The target was a GGDEF domain-containing protein from Holdemanella, possibly represented here by a single domain.

Target sequence: MTGISNRRSREKMIERVLNNKVSGMMCLVDCDKFKSINDTYGYMAVDEVIVAIAHTLQKSCRDKDVAMRLGGDEFALFIPGVTERKCANAFFKRLFENLKQIQIESIKDHPIIMSLGLAFMMEKKN

Starting nanobody (VHH), numbered sequentially rather than by an antibody scheme: EVQLVESGGGVVQPGGSLRLSCVASRITSRLLVIAWYRQTPGNQRDWLATIFINFEPFYADSVKGRFTVSRDNAKNTVYLQMNSLRPEDTALYYCRDNLRDYWGQGTLVTVSS

A model of the two together, with the target as the first chain:
Amino acid sequence: MTGISNRRSREKMIERVLNNKVSGMMCLVDCDKFKSINDTYGYMAVDEVIVAIAHTLQKSCRDKDVAMRLGGDEFALFIPGVTERKCANAFFKRLFENLKQIQIESIKDHPIIMSLGLAFMMEKKN
Amino acid sequence: EVQLVESGGGVVQPGGSLRLSCVASRITSRLLVIAWYRQTPGNQRDWLATIFINFEPFYADSVKGRFTVSRDNAKNTVYLQMNSLRPEDTALYYCRDNLRDYWGQGTLVTVSS
């Protein structure tokens, strides 16, 4: 069970990030057709996919970035200091390059495709 | 244990509007990440929208432009404003706390002529 955070500890870290009102970008990420992976390759393959995605998302984050799992195949990334879509391009290039490199031997004929949504902090000006 | 309570469902004609509310029955922490889902009989729950506190919401393509999620931080309440309702929007609507994996009991929305 290495790599699985205590749920309460993860909740507290996420609460601190969200309550600090630091400007940035929230990215919601999930795996396309995740159910079909389970139906086709079974439960063990699903676990390998989740671990690979989590590792890849963390690898794509810098020290100040926060990666969190929301359950199942759903993840969120908080990228501080990115307040406009065009400023996120370098991050997305890095993320997509890393995601393409995911190879899972048990499902090597099934591409891992991720969907991403973006949200920015609602602005407050001094 | 905290439970979520949805309210605001009802019967409405096509083209009408409803506003759903999601509150915690007991507040020991704020509603930081809330998602809305809906379910028709015999089908899986469909994701509609997710809101992180202080962030713009995320929406499913099927409801963009018609549904709006908002929150009132003082009341610790999340809303789903549904406009231009269609018969296919008839469903049981749930809110979910994504951090704690709590679900509400659902509120029924019926859109019929």

All structures and outcomes were predicted rather than measured, each effect coming from a comparison of modelled interfaces.

## Variant 1: F52T

The replacement F52T, in CDR2 of the binder, was predicted to be strongly unfavorable for binding. In the starting design, the ring of F52 lay against a hydrophobic patch formed by the target's helical L18 and its strand residues M26 and A76. The variant could not be placed reliably on the target. Threonine is short and partly polar, and probably could not reproduce the fit of the broad, nonpolar ring.

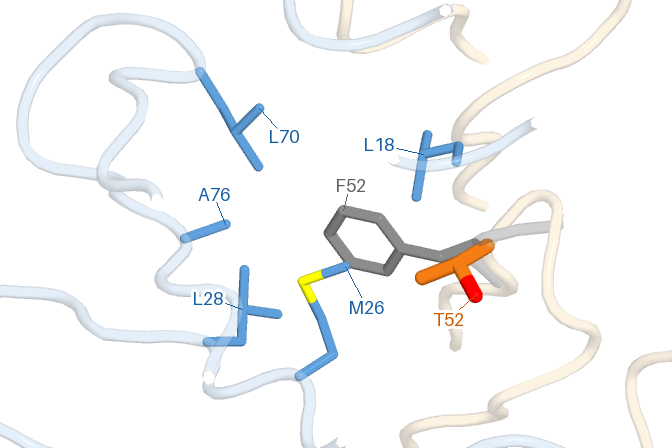
F52T laid onto the earlier design's pose near target L18, M26 and A76, with the old side chain in gray, the new one in orange and target residues in blue. Here and below, any dashes link polar atoms that lie close in one sampled model; only those that persist from model to model count as bonds in the text.

## Variant 2: F52P

Adding F52P to the binder was expected to make binding much weaker. The model again found no dependable arrangement of the complex. Proline is nonpolar, but its small ring folds back onto the backbone and would be unlikely to reach across target L18, M26 and A76 as phenylalanine did. It may also have strained CDR2.

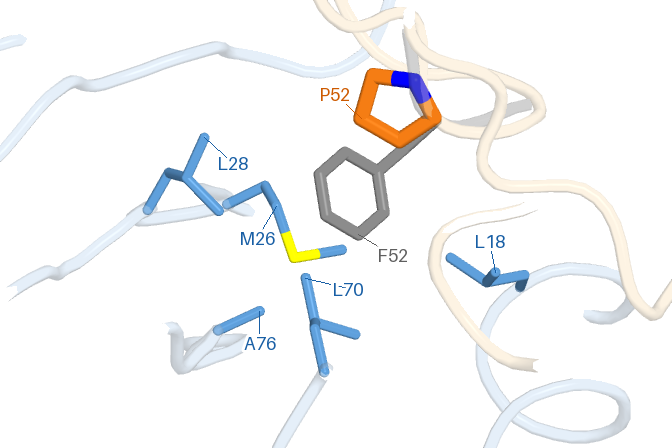
F52P laid onto the earlier design's pose, with target L18, M26, L28, L70 and A76.

## Variant 3: E56R

Next to the best design so far, still the starting sequence, the E56R variant bound the target far worse in the prediction. Binder E56, in CDR2, had formed a backbone-to-backbone hydrogen bond with target F120, whereas the variant had no well-defined binding position. Arginine reverses the charge but can in principle make the same backbone bond, so the original contact did not explain the loss.

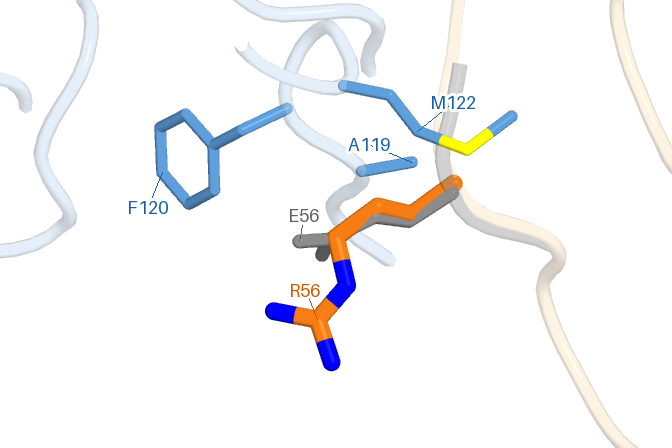
E56R laid onto the earlier design's pose, beside target A119, F120 and M122.

## Variant 4: F55R

F55R was computed to be highly unfavorable for binding. Binder F55, also in CDR2, had rested on an extensive nonpolar surface comprising target L18, M26, F78, A119, F120 and M121. With arginine there, the model could not settle on a complex. Burying a charge is costly without a partner to compensate for the lost water, and this surface probably offered none.

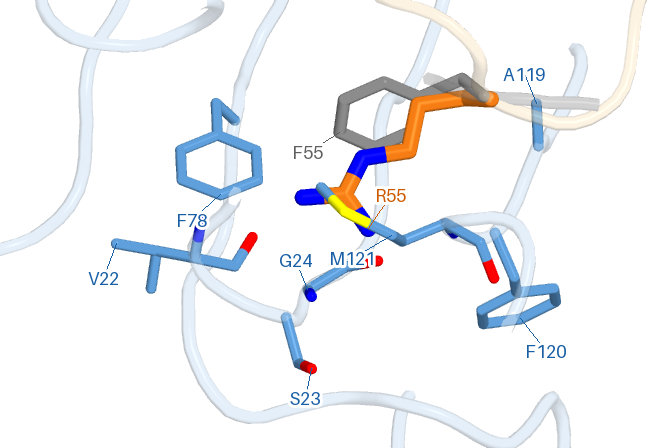
F55R laid onto the earlier design's pose, among target residues including F78, A119, F120 and M121.

## Variant 5: L99F

Introducing L99F into CDR3 was predicted to weaken binding greatly. Binder L99 had fitted against E11 and I14, which lie about a turn apart on a target helix. No trustworthy placement emerged for the variant. Since phenylalanine is also hydrophobic, shape was the likelier difficulty: a larger, rigid ring may not have fitted where the branched leucine did.

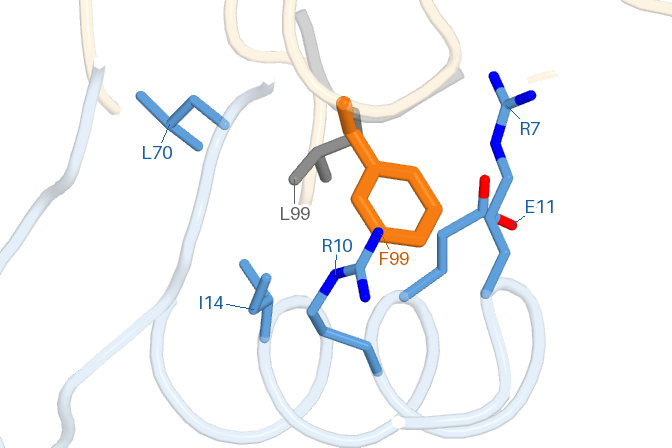
L99F laid onto the earlier design's pose, with target R7, R10, E11, I14 and L70.

## Variant 6: E56D

Compared with the best design so far, the E56D variant was modelled as binding far worse. Aspartate kept the negative charge and shortened the side chain by one methylene group, yet the position of the binder became uncertain. Charge alone therefore could not account for both results at position 56. Glutamate may have supported the local conformation needed for backbone pairing with target F120, although the contacts did not establish this.

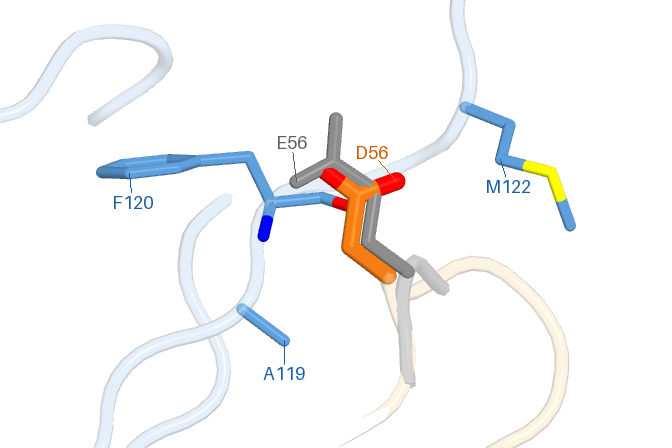
E56D laid onto the earlier design's pose, beside target A119, F120 and M122.

## Variant 7: N54G

N54G, in CDR2, was predicted to be favorable for binding, and the variant became the best design so far. Binder N54 had hydrogen-bonded to the backbone of target L18 and paired its own backbone with that of target M122. G54 made no persistent contact, and the binder shifted on the target.

In the new pose, the binder's framework residue W47 lay against target G71 and G72, and binder T50 hydrogen-bonded to the backbone of target L70. Binder Q44 left target K35, while F55 lost contact with target L18 and F78. Glycine permits backbone conformations that most residues resist, so the gain plausibly came from freeing CDR2 and allowing a better overall fit. Target glycines also leave an exposed backbone surface that suits a flat tryptophan ring.

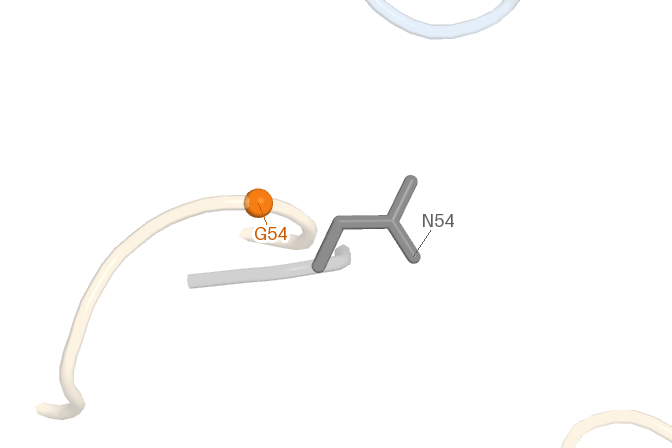
N54G, with the old binder laid onto the new pose and no target residue close enough to be drawn.

## Variant 8: I53A

Adding I53A to the N54G design was expected to make binding tighter, and both replacements were carried into all subsequent variants. In the shifted pose, binder I53 of CDR2 only grazed target L18, and alanine did the same, so the contacts offered no explanation for the gain. One possibility was that removing a bulky, branched side chain that contributed little helped the loop accommodate its new position.

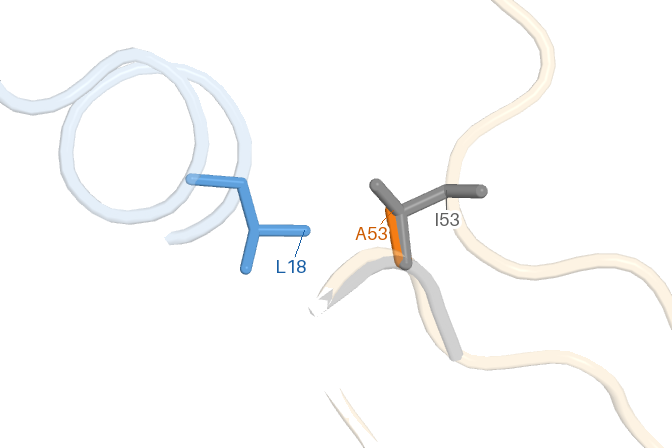
Close-up of I53A beside target L18.

## Variant 9: F52Y

Against the best design so far, now carrying I53A and N54G, the F52Y variant was predicted to bind far worse. Binder F52 by this stage contacted target L28, M68 and L70 as well as L18, M26 and A76, occupying a hydrophobic pocket between helix and strands. The tyrosine variant could not be positioned with any certainty. Its added hydroxyl probably lacked either room or a hydrogen-bonding partner, suggesting that aromatic character alone was insufficient.

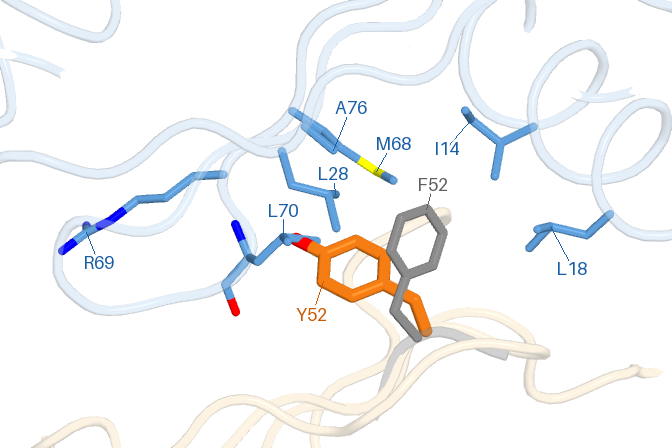
F52Y laid onto the earlier design's pose, among target residues including L18, L28, M68, L70 and A76.

## Variant 10: F58Y

F58Y was strongly unfavorable for predicted binding. In the best design so far, binder F58 of CDR2 lay against the target's strand residues L28, L70 and E74. The variant yielded no reliable complex. Although a tyrosine hydroxyl could in principle bond to a glutamate such as E74, the result suggested that here it crowded the interface or was unfavorably buried near the leucines.

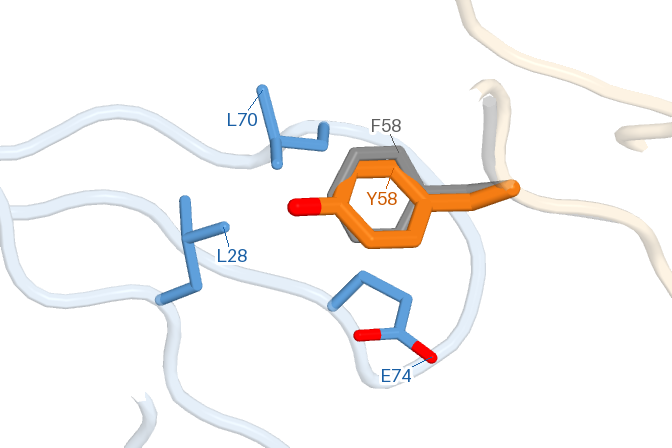
F58Y laid onto the earlier design's pose, with target L28, L70 and E74.

## Variant 11: F52I

Placing F52I in the binder was computed to make binding much weaker. The model gave no convincing counterpart to the fit of F52 among target L18, M26, L28, M68, L70 and A76. Isoleucine is strongly hydrophobic, but it is smaller and branches close to the backbone, so it probably could not fill the space occupied by a flat ring.

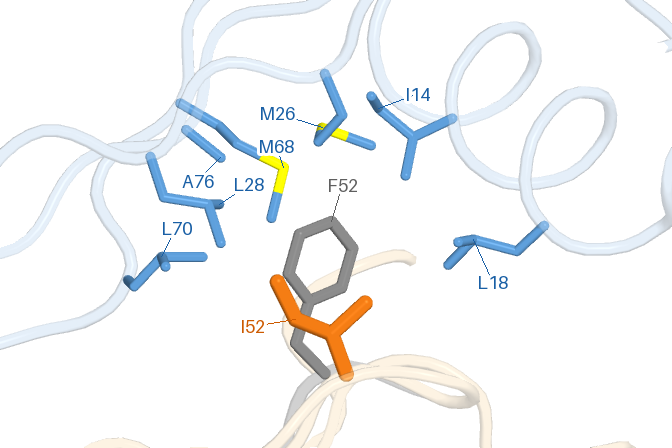
Close-up of F52I among target I14, L18, M26, L28, M68, L70 and A76.

## Variant 12: N98G

Relative to the best design so far, the N98G variant bound far worse in the model. Binder N98, in CDR3, had hydrogen-bonded to the backbone of target R69 and L70, whereas glycine made only marginal contact with L70. The pose shifted, and the binder lost both the contact of W47 with target G71 and G72 and the bond from T50 to target L70.

Contacts resembling those of the starting design returned: binder Q44 met target K35, G54 paired with the backbone of target M122, and F55 regained target L18. The asparagine amide therefore appeared to anchor the more favorable pose by bonding to the target strand.

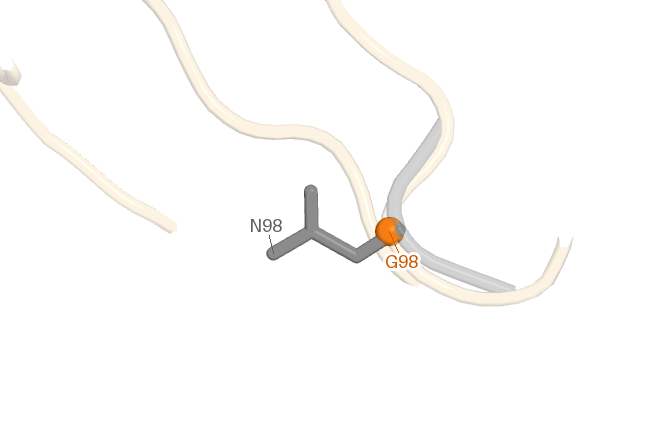
N98G, with the old binder laid onto the new pose and no target residue near enough to be shown.

## Variant 13: L99A

L99A was predicted to be unfavorable for binding. The contacts of binder L99 with target E11 and I14 gave way to a backbone hydrogen bond between A99 and target R10. Elsewhere, binder L32 reached target I14 and binder V33 reached target M68, but these additions evidently did not compensate. Together with the larger penalty for L99F on the starting design, this suggested that the helix was best covered by a medium-sized aliphatic side chain.

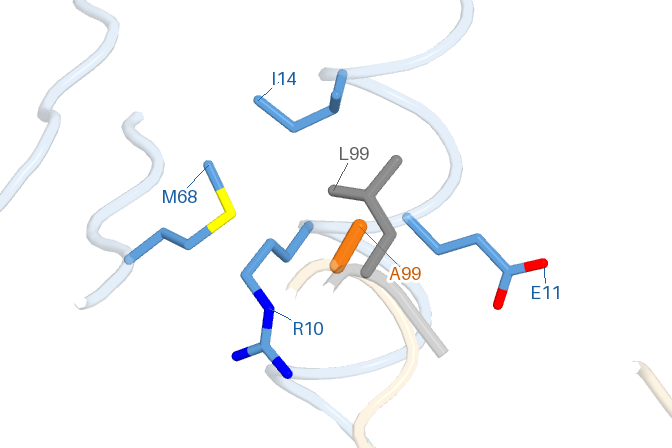
Close-up of L99A with target R10, E11, I14 and M68.

## Variant 14: R100Q

Adding R100Q to the binder was expected to weaken binding. Binder R100, in CDR3, had lain along target E11 and formed salt bridges with E11 and E15. Glutamine retained only a hydrogen bond to E11, and the pose shifted. Among the changes, binder L32 moved from target E15 and L18 to I14, W47 lost target G71, and Q44 returned to target K35.

Binder R30 gained a salt bridge with target E15, but this did not offset the losses. A long, positively charged side chain at position 100 thus seemed better matched to the acidic face of the helix than a neutral amide.

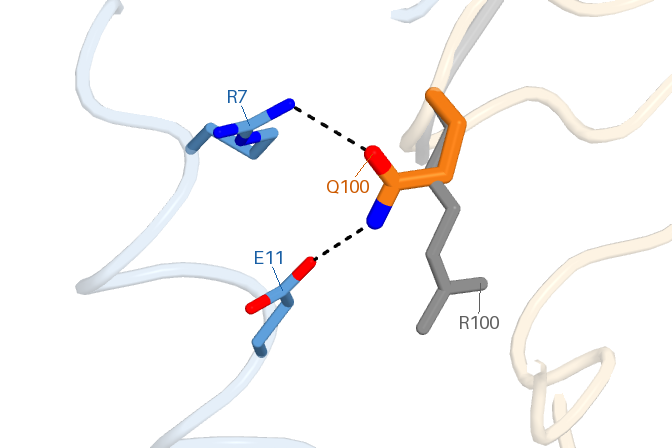
R100Q, with the old binder laid onto the new pose, near target R7 and E11.

## Variant 15: F52L

Next to the best design so far, the F52L variant was predicted to bind far worse. Binder L52 kept the contact with target L70 but lost those with L18, M26, L28, M68 and A76. Binder F55 picked up target L18 without rescuing the outcome. Leucine had suitable nonpolar chemistry but apparently lacked the breadth to span the pocket.

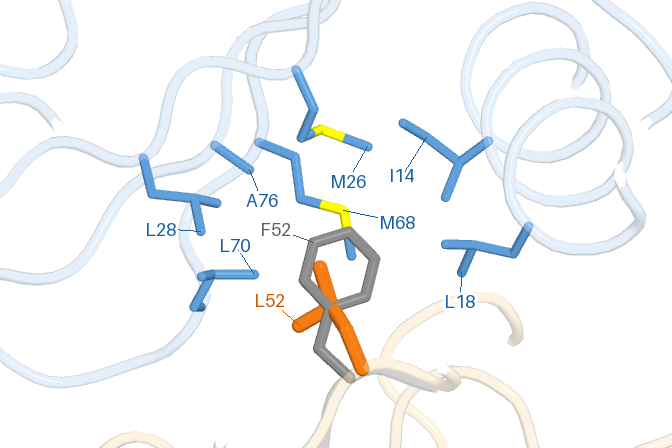
Close-up of F52L among target I14, L18, M26, L28, M68, L70 and A76.

## Variant 16: F52H

F52H was computed to be highly unfavorable for binding, and the variant had no dependable position on the target. Histidine retained a flat ring, but a smaller one whose polar nitrogens were probably ill suited to the leucines and methionines around binder F52. Taken together, the replacements at this position implied that the pocket required both the shape and the nonpolar character of phenylalanine.

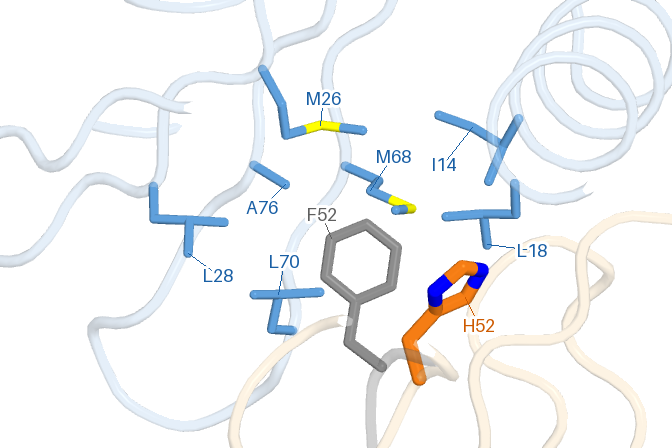
F52H laid onto the earlier design's pose, among target I14, L18, M26, L28, M68, L70 and A76.

## The final design and the preferences of the target

The best design overall carried I53A and N54G. It was predicted to bind far better than the starting nanobody, although its interface was modelled with only moderate confidence.

Final sequence: EVQLVESGGGVVQPGGSLRLSCVASRITSRLLVIAWYRQTPGNQRDWLATIFAGFEPFYADSVKGRFTVSRDNAKNTVYLQMNSLRPEDTALYYCRDNLRDYWGQGTLVTVSS

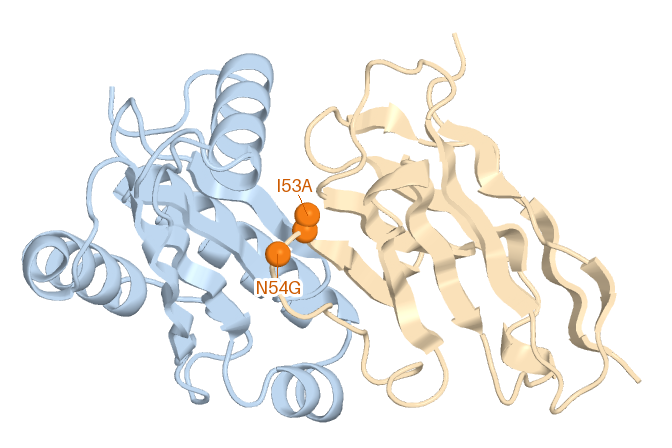
The whole final complex, with the target in pale blue, the binder in pale orange and the positions of I53A and N54G marked by orange spheres.

The predictions favored phenylalanine at binder positions 52, 55 and 58, covering the target's largely hydrophobic surface around L18, M26, L28, M68 and L70. Small residues were preferred at 53 and 54, where direct contact was minimal. In CDR3, the preferred residues were asparagine at 98 for the target backbone at R69 and L70, leucine at 99 for target E11 and I14, and arginine at 100 for target E11 and E15. Binder L32, W47 and T50, and a salt bridge from D101 to target R7, completed the modelled interface, but these positions were never varied.

The predictions argued against smaller or more polar residues at 52, a hydroxyl on the ring at 58, and removal of the amide at 98 or the charge at 100. At 99, both a bulkier and a smaller side chain were disfavored. Arginine at 55 and either arginine or aspartate at 56 were also disfavored, though these were examined only in the starting design.